A glutamine stood out at this site, sitting in a target loop where the nanobody's framework and CDR2 both met it. The target was an actinobacterial-type integration host factor from an unclassified Rhodococcus, possibly just one domain of it. All structures here were computed, and every verdict rests on a prediction rather than a measured affinity.

Target: MADVPALTSEERAEAWAKAAAIRKARRDILLAVQTGQLTVSDVLEHAETNAIVSKTWVSALMKALPGADAVWASQILKELSIADNQRIGGLSAKQRQDLLGITTRRWDRGG

Starting nanobody: EVQLVESGGGVVQPGGSLRLSCVASRISFGLPVIAWYRQTPGNQRDWLATINRKGSTIYADSVKGRFTVSRDNAKNTVYLQMNSLRPEDTALYYCRDLFLGYWGQGTLVTVSS

A model of the two together, with the target as the first chain:
Amino acid sequence: MADVPALTSEERAEAWAKAAAIRKARRDILLAVQTGQLTVSDVLEHAETNAIVSKTWVSALMKALPGADAVWASQILKELSIADNQRIGGLSAKQRQDLLGITTRRWDRGG
Amino acid sequence: EVQLVESGGGVVQPGGSLRLSCVASRISFGLPVIAWYRQTPGNQRDWLATINRKGSTIYADSVKGRFTVSRDNAKNTVYLQMNSLRPEDTALYYCRDLFLGYWGQGTLVTVSS
């Protein structure tokens, strides 16, 4: 059983609030991508300066894309040799370029 | 932490124009990706436009052609130029740092006949 240090009530509340804020910020970024308010290119560019973006799973970003589903996202990650638990900040230069190439090629079902 | 301050709101007649400013302070790597929103009482904030660090813009259909976003990196400022204003544009206008989630305090625009 993991030996967790005893935290005061105030310390537990602070840790919980910080974790909740991080989850909210990540959710808001992904929602902005899904609703067309933010591009994948902008998200990938911010990985170097934003820890929340850097620590986000690539699979979560792919699933947030408009029109995406889990099957498509999984297939693309396999084709690009990106692991299921790969974080955006851990992408190689080649993986990043390949991902941008696929995601910036607009999937235009109406075109 | 990033601070955003909107300004330039006021009262304007229908068909008029107004330019809002969003000044960012306490930034480390230049002016971030900024979006403009507006809110009427009892409603959620509506997204209007986004401008990225390179100056590329995306607009909501409701304002495309009437509103223009621009940025002045030297002043850490994003502008919202609003033309052909209508009474339904009356709202509290906010800017937001999309990656850090910070909101400004808002600036009120009233379009009255």

Numbering runs sequentially along each chain, with no antibody scheme. That glutamine, target Gln37, was surrounded by binder Tyr37, Trp47, Thr50 and Ile58. In the binder's CDR3, Phe99 lay against target Ile29, Leu38, Asp42, Val43, His46 and Val53, while Arg96 formed a salt bridge with target Asp28, close to the like-charged Lys24. Every swap below was in the binder, made on the best design so far, the incumbent.

## Variant 1

With Ile58 to Ser, Arg96 to Asn and Phe99 to Met, the binder was predicted to bind far worse. It could not be placed reliably, so its new contacts were unknown. Plausibly, serine was too small to cover target Gln37, asparagine lacked the charge for Asp28, and flexible methionine was a poor substitute for a flat ring.

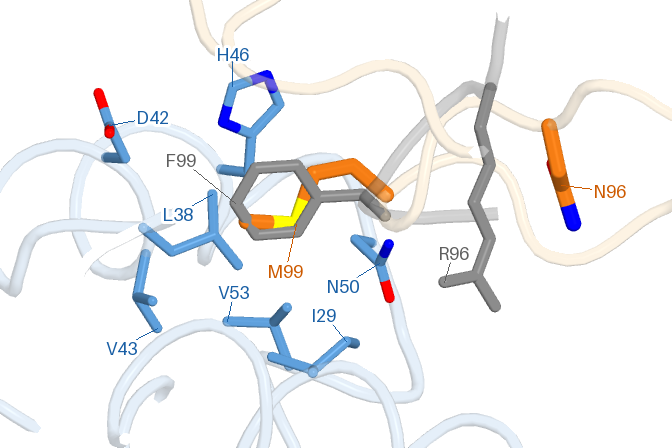
Phe99 to Met and Arg96 to Asn near target Ile29, Leu38 and His46, with old side chains gray, new ones orange and target residues blue. Throughout, dashed lines are the polar contacts of just the one model drawn; the text goes by what most predictions agree on, which may be fewer bonds.

## Variant 2

When Arg96 to Tyr, Leu98 to Pro and Phe99 to Ile were modeled, the complex was greatly destabilized. No dependable pose emerged. These CDR3 swaps removed the charge facing target Asp28 and both side chains resting on Leu38, and proline may also have constrained the loop.

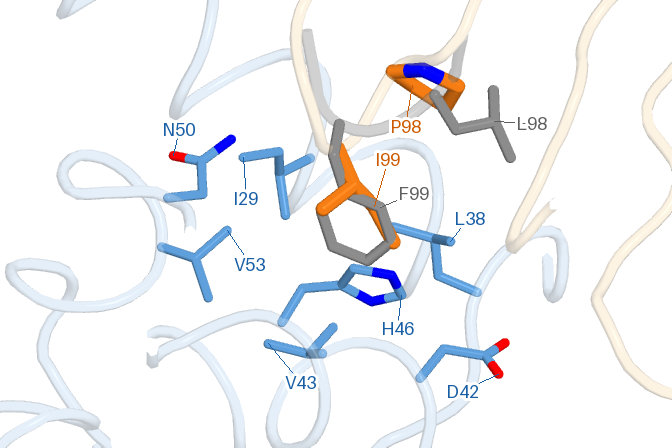
Phe99 to Ile and Leu98 to Pro beside target Leu38, Val43 and His46.

## Variant 3

Arg53 to Ser with Arg96 to Tyr was expected to leave the binder less able to bind. Its placement was uncertain. Arg53 in CDR2 had only grazed target His46, so losing the Arg96 salt bridge seemed the likelier cause.

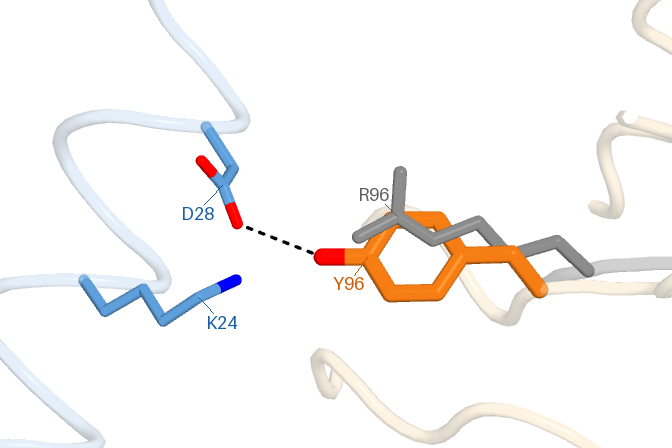
Arg96 to Tyr near target Lys24 and Asp28.

## Variant 4

For the binder carrying Phe29 to Gln and Phe99 to His, predicted association was strongly disfavored relative to the incumbent. The model found no convincing arrangement. Binder Phe29 in CDR1 had made no lasting contact, which cast suspicion on His99, a smaller, more polar ring for a largely greasy patch.

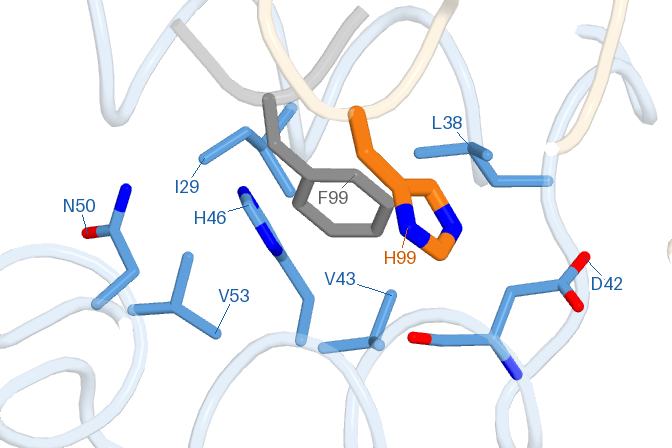
Phe99 to His near target Ile29, Leu38, Val43 and Val53.

## Variant 5

Predicted affinity following Phe29 to Ile, Lys54 to Arg and Ser56 to Asn turned out higher. In CDR2, Lys54 had only brushed target Glu45, whereas Arg54 formed a salt bridge with it, perhaps because the broad guanidinium group reached the carboxylate more easily. Binder positions 29 and 56 had no steady contact before or after, though indirect effects were possible. All three swaps were carried forward into the new incumbent.

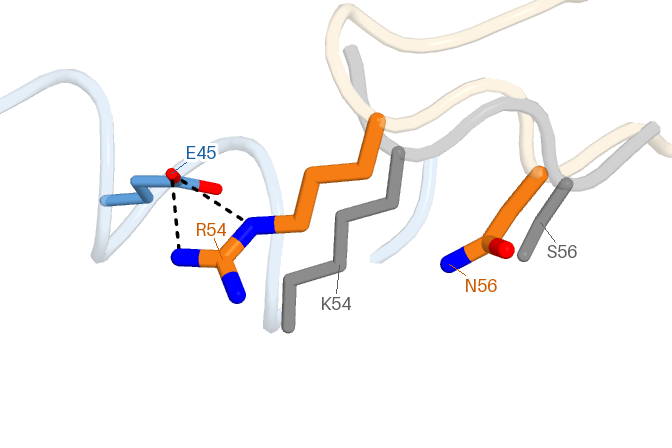
Lys54 to Arg and Ser56 to Asn with target Glu45.

## Variant 6

Once Val33 to Leu and Arg96 to Asn were introduced, the binder became a much weaker one in the prediction. Val33 in CDR1 had lightly touched target Leu38 and His46, while Leu33 settled against Gln37 and Leu38 in a different overall pose. Asn96 held no steady contact, and the added hydrophobic contact apparently did not make up for the lost bridge to target Asp28.

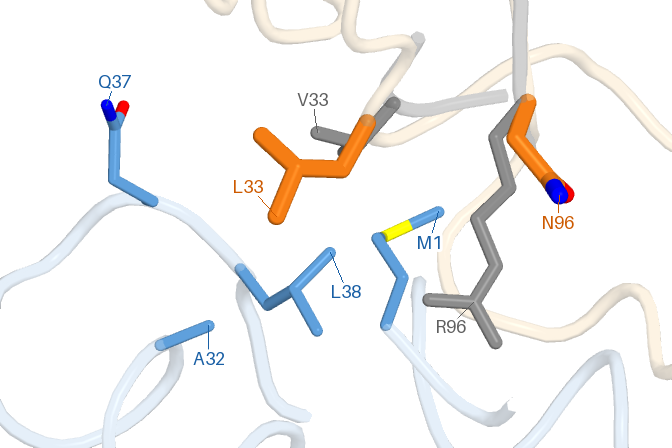
Val33 to Leu and Arg96 to Asn with target Ala32, Gln37 and Leu38, the old binder laid onto the new pose.

## Variant 7

As for Leu31 to Ala, Arg53 to Tyr and Arg96 to Phe, the modeled binder ended up binding far worse. Its position was unresolved. Leu31 had made no steady contact and Arg53 only skimmed target His46 and Thr49, so the clearest loss was the charge opposite Asp28.

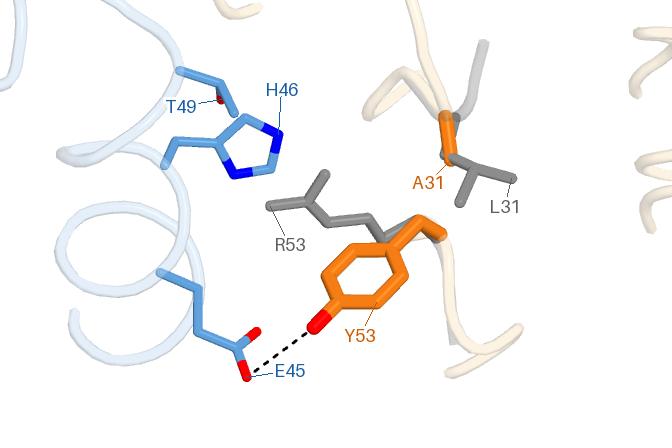
Arg53 to Tyr and Leu31 to Ala near target Glu45, His46 and Thr49.

## Variant 8

Modeling Ile58 to Leu with Arg96 to Leu sharply destabilized the complex. No trustworthy pose remained. Leucine could not pair with target Asp28, and at position 58 its different branching may have altered the fit against Gln37.

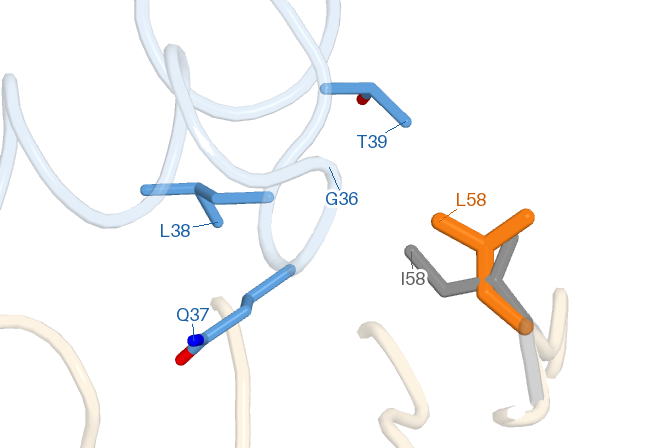
Ile58 to Leu near target Gln37 and Thr39, the variant laid onto the earlier design's pose.

## Variant 9

Thr50 to Val, Asn52 to Gly and Arg96 to Met were predicted to leave the binder much less able to bind. The docking was unreliable. In CDR2, Thr50 had hydrogen-bonded to the backbone of target Gln37, and Asn52 to Asp42. Valine lacked the hydroxyl, glycine the amide and methionine the charge for target Asp28, so any of them could have contributed.

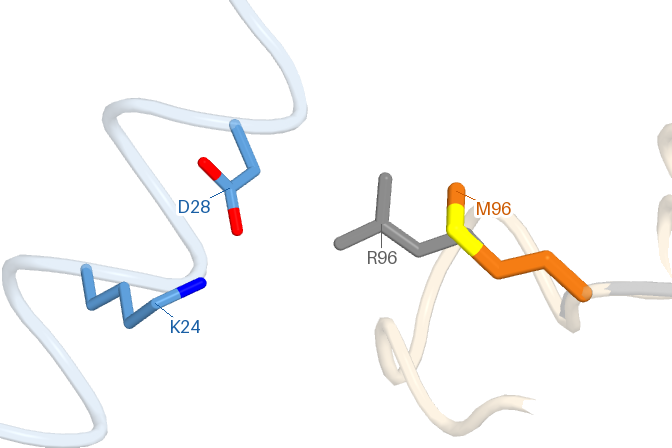
Arg96 to Met near target Lys24 and Asp28, the variant laid onto the earlier design's pose.

## Variant 10

With Thr50 to Gln and Asn52 to Arg, computed association was heavily disfavored against the incumbent. There was no credible pose to inspect. Both new side chains could donate hydrogen bonds, but may have been too long for the spaces beside target Gln37 and Asp42.

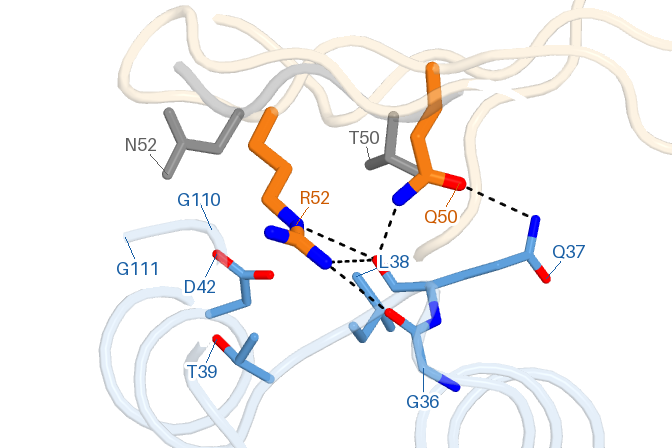
Asn52 to Arg and Thr50 to Gln near target Gln37, Thr39 and Asp42.

## Variant 11

Expected affinity after Arg54 to Glu and Phe99 to Trp came out far lower. The binder found no well-defined placement. Glu54 put a negative charge where arginine had paired with target Glu45, and tryptophan may have been too bulky for the patch around Leu38 and Val43.

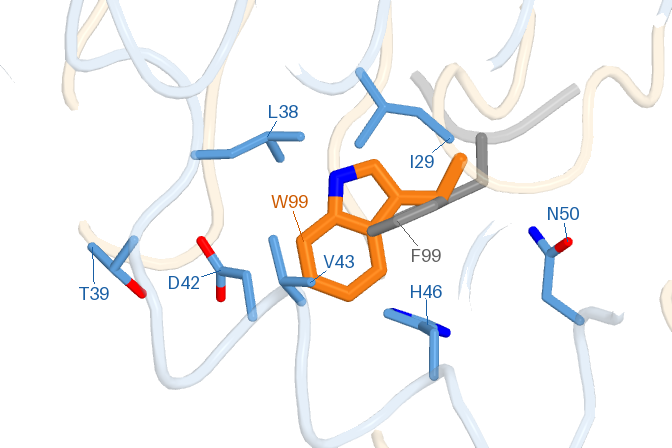
Phe99 to Trp near target Ile29, Leu38, Val43 and His46.

## Variant 12

Once Val33 to Leu and Ile58 to Leu were in, the model described a far weaker binder. Its pose was doubtful. The old side chains had lain near target Leu38 and Gln37, respectively, and those contacts did not explain so large a loss from such conservative swaps.

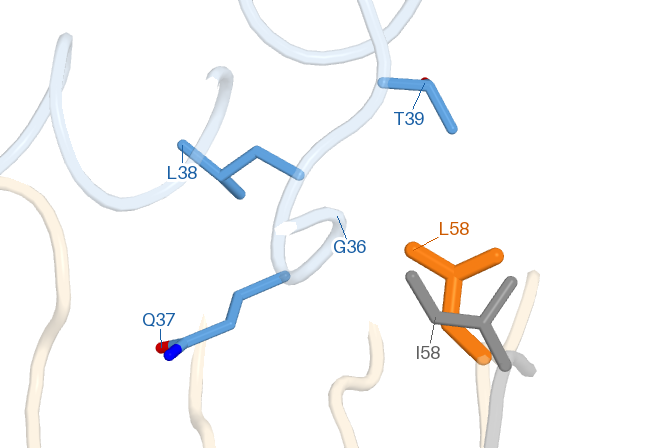
Ile58 to Leu beside target Gly36, Gln37, Leu38 and Thr39.

## Variant 13

As for Pro32 to Ser and Ile58 to Arg, the binder was predicted to bind far better. Where Ile58 had leaned on target Gln37, Arg58 hydrogen-bonded to the Gly36 backbone and lay along Thr39, a natural role for a long side chain with a donor tip. Ser32 just reached target His46, where proline had made no steady contact.

Elsewhere, binder Leu31 gained a backbone hydrogen bond to target His46, Val33 closed against Leu38, and Arg54 pressed against Glu45. Removing proline may have let CDR1 settle, but neither swap was tested alone. Both were kept in the new incumbent.

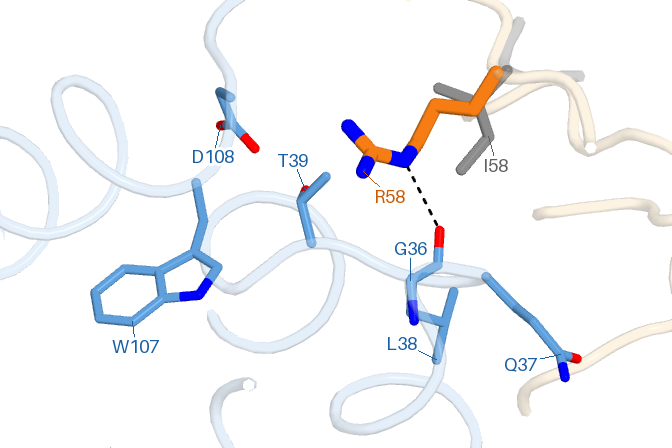
Ile58 to Arg with target Gly36, Gln37 and Thr39.

## Variant 14

When Arg53 to Glu and Arg54 to Ser were modeled, the complex was destabilized. Glu53 hydrogen-bonded to target His46, which arginine had rested on, but sat against the like-charged Glu45. Ser54 lost the salt bridge to target Glu45, and binder Leu31 lost its backbone bond. Arg58 picked up contacts, including a salt bridge to target Asp42, apparently without compensating.

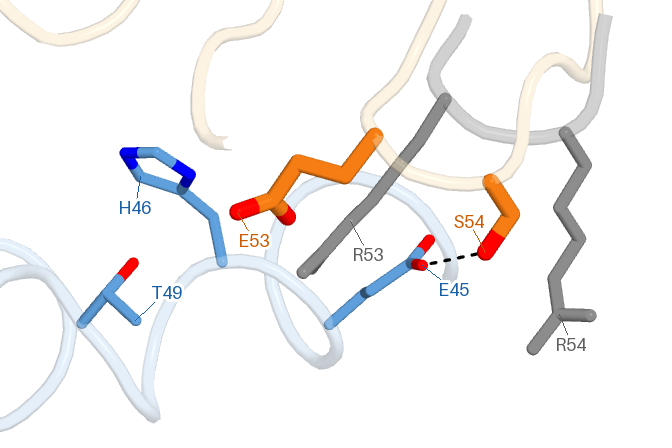
Arg53 to Glu and Arg54 to Ser by target Glu45, His46 and Thr49.

## Variant 15

Arg58 to Lys, Arg96 to His and Phe99 to Ile were expected to leave the binder less able to bind. Lys58 kept the bond to target Gly36 but lost Thr39, and His96 made no steady contact in place of the salt bridge. Ile99 touched target Leu38, His46 and Asn50 but no longer Ile29, Val43 or Val53, suggesting it underfilled the patch.

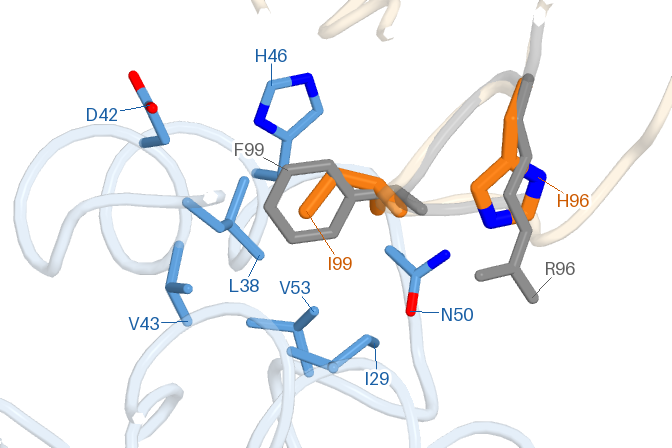
Phe99 to Ile and Arg96 to His near target Ile29, Leu38, His46 and Asn50.

## Variant 16

For Arg58 to Leu, Arg96 to Phe and Leu98 to Arg, predicted association fell far behind the incumbent's. Leu58 covered target Gln37, Leu38 and Thr39 but could not hydrogen-bond to Gly36, and Phe96 abandoned Asp28. Arg98 kept target Leu38 and added Ala32, while binder Leu31, Val33 and Tyr37 all lost contacts. New packing seemed a poor trade for polar anchors.

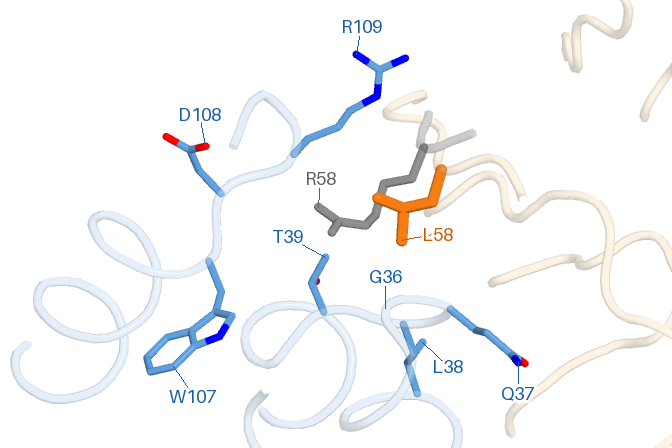
Arg58 to Leu beside target Gly36, Gln37, Leu38 and Thr39.

## Variant 17

Computed affinity following Leu31 to Ile and Leu98 to Tyr was much lower. Tyr98 kept target Leu38, reached Ala32 and hydrogen-bonded to Gln37. However, Ile31 lost the backbone bond to target His46, and binder Tyr37 and Arg54 lost their packing against target Gln37 and Glu45. The larger ring or the branching near the backbone may have disturbed the fit.

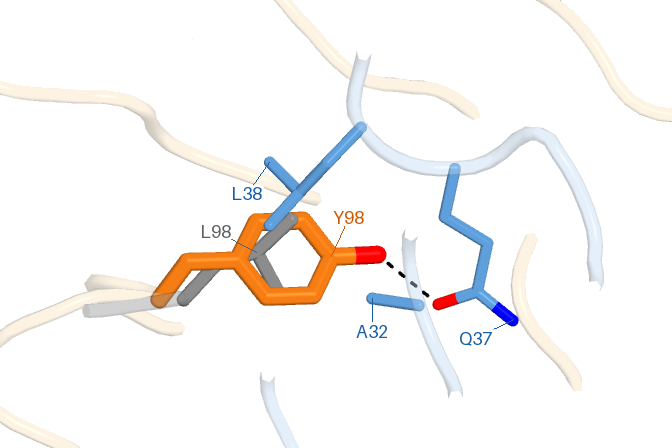
Leu98 to Tyr with target Ala32, Gln37 and Leu38.

## Variant 18

Once Ile29 to Tyr, Gly30 to Arg and Asn56 to Ser were introduced, the binder was predicted to be weaker. None of these positions held a steady contact before or after, so the effect was probably indirect. Binder Ser32 took over hydrogen bonding to target His46 from the Leu31 backbone, hinting at a shifted CDR1, and Arg54 lost its packing against Glu45.

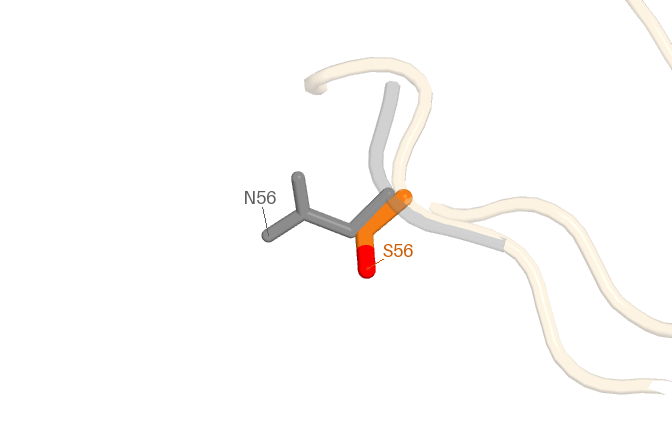
Asn56 to Ser, with no target residue close enough to be drawn.

## Variant 19

With Ser32 to Asn, Leu98 to Asn and Phe99 to Leu, the modeled binder ended up binding far worse. It could not be positioned with confidence. Ser32 had only grazed target His46, so the likelier problems were a polar amide facing Leu38 and the loss of the ring at position 99.

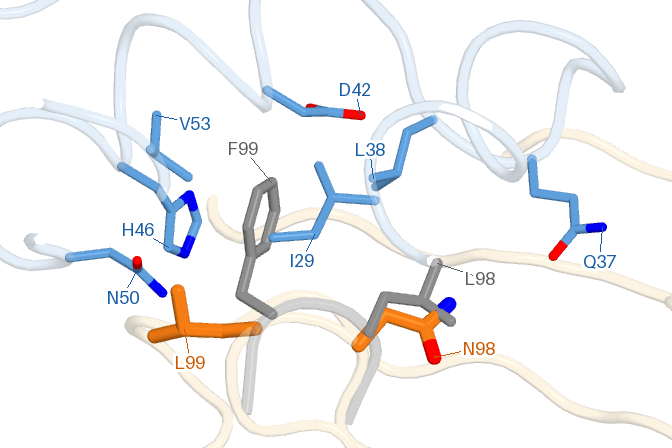
Phe99 to Leu and Leu98 to Asn near target Ile29, Leu38 and His46, the variant laid onto the earlier design's pose.

## What this target wants

Variant 13 was the best overall, with a confidently modeled interface and far better predicted binding than the start. It carried Phe29 to Ile, Pro32 to Ser, Lys54 to Arg, Ser56 to Asn and Ile58 to Arg.

Final nanobody: EVQLVESGGGVVQPGGSLRLSCVASRISIGLSVIAWYRQTPGNQRDWLATINRRGNTRYADSVKGRFTVSRDNAKNTVYLQMNSLRPEDTALYYCRDLFLGYWGQGTLVTVSS

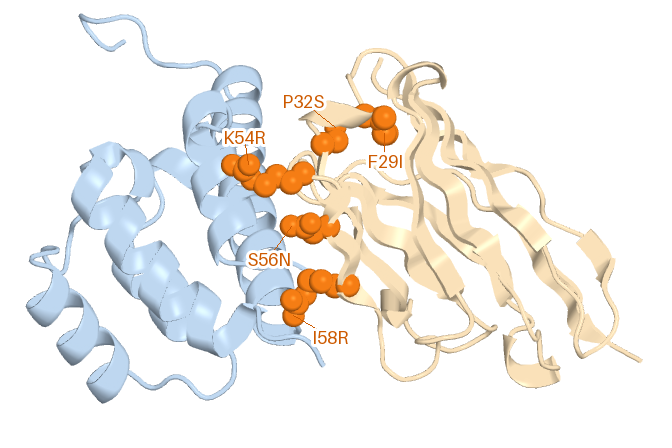
The final complex, with the target pale blue, the binder pale orange and side chains that differ from the start as orange spheres.

Swaps always came in groups, so preferences at single positions remain inferences. In CDR3, the predictions favored Phe99 on the target's Ile29, Leu38, Val43 and Val53 patch, hydrophobic Leu98 beside it, and positively charged Arg96 opposite target Asp28. Every variant replacing one of these fared worse.

In CDR2, they favored short polar side chains at binder positions 50 and 52, facing target Gln37 and Asp42, with arginines at 54 and 58 reaching target Glu45 and the Gly36 backbone. Framework Tyr37 and Trp47 flanked target Gln37 and were never varied. In CDR1, the favored arrangement was Leu31, Ser32 and a compact Val33, with the backbone bonded to target His46.

The predictions argued against acidic side chains near target Glu45, uncharged ones opposite Asp28, and extra bulk that gained local contacts while loosening the rest of the interface.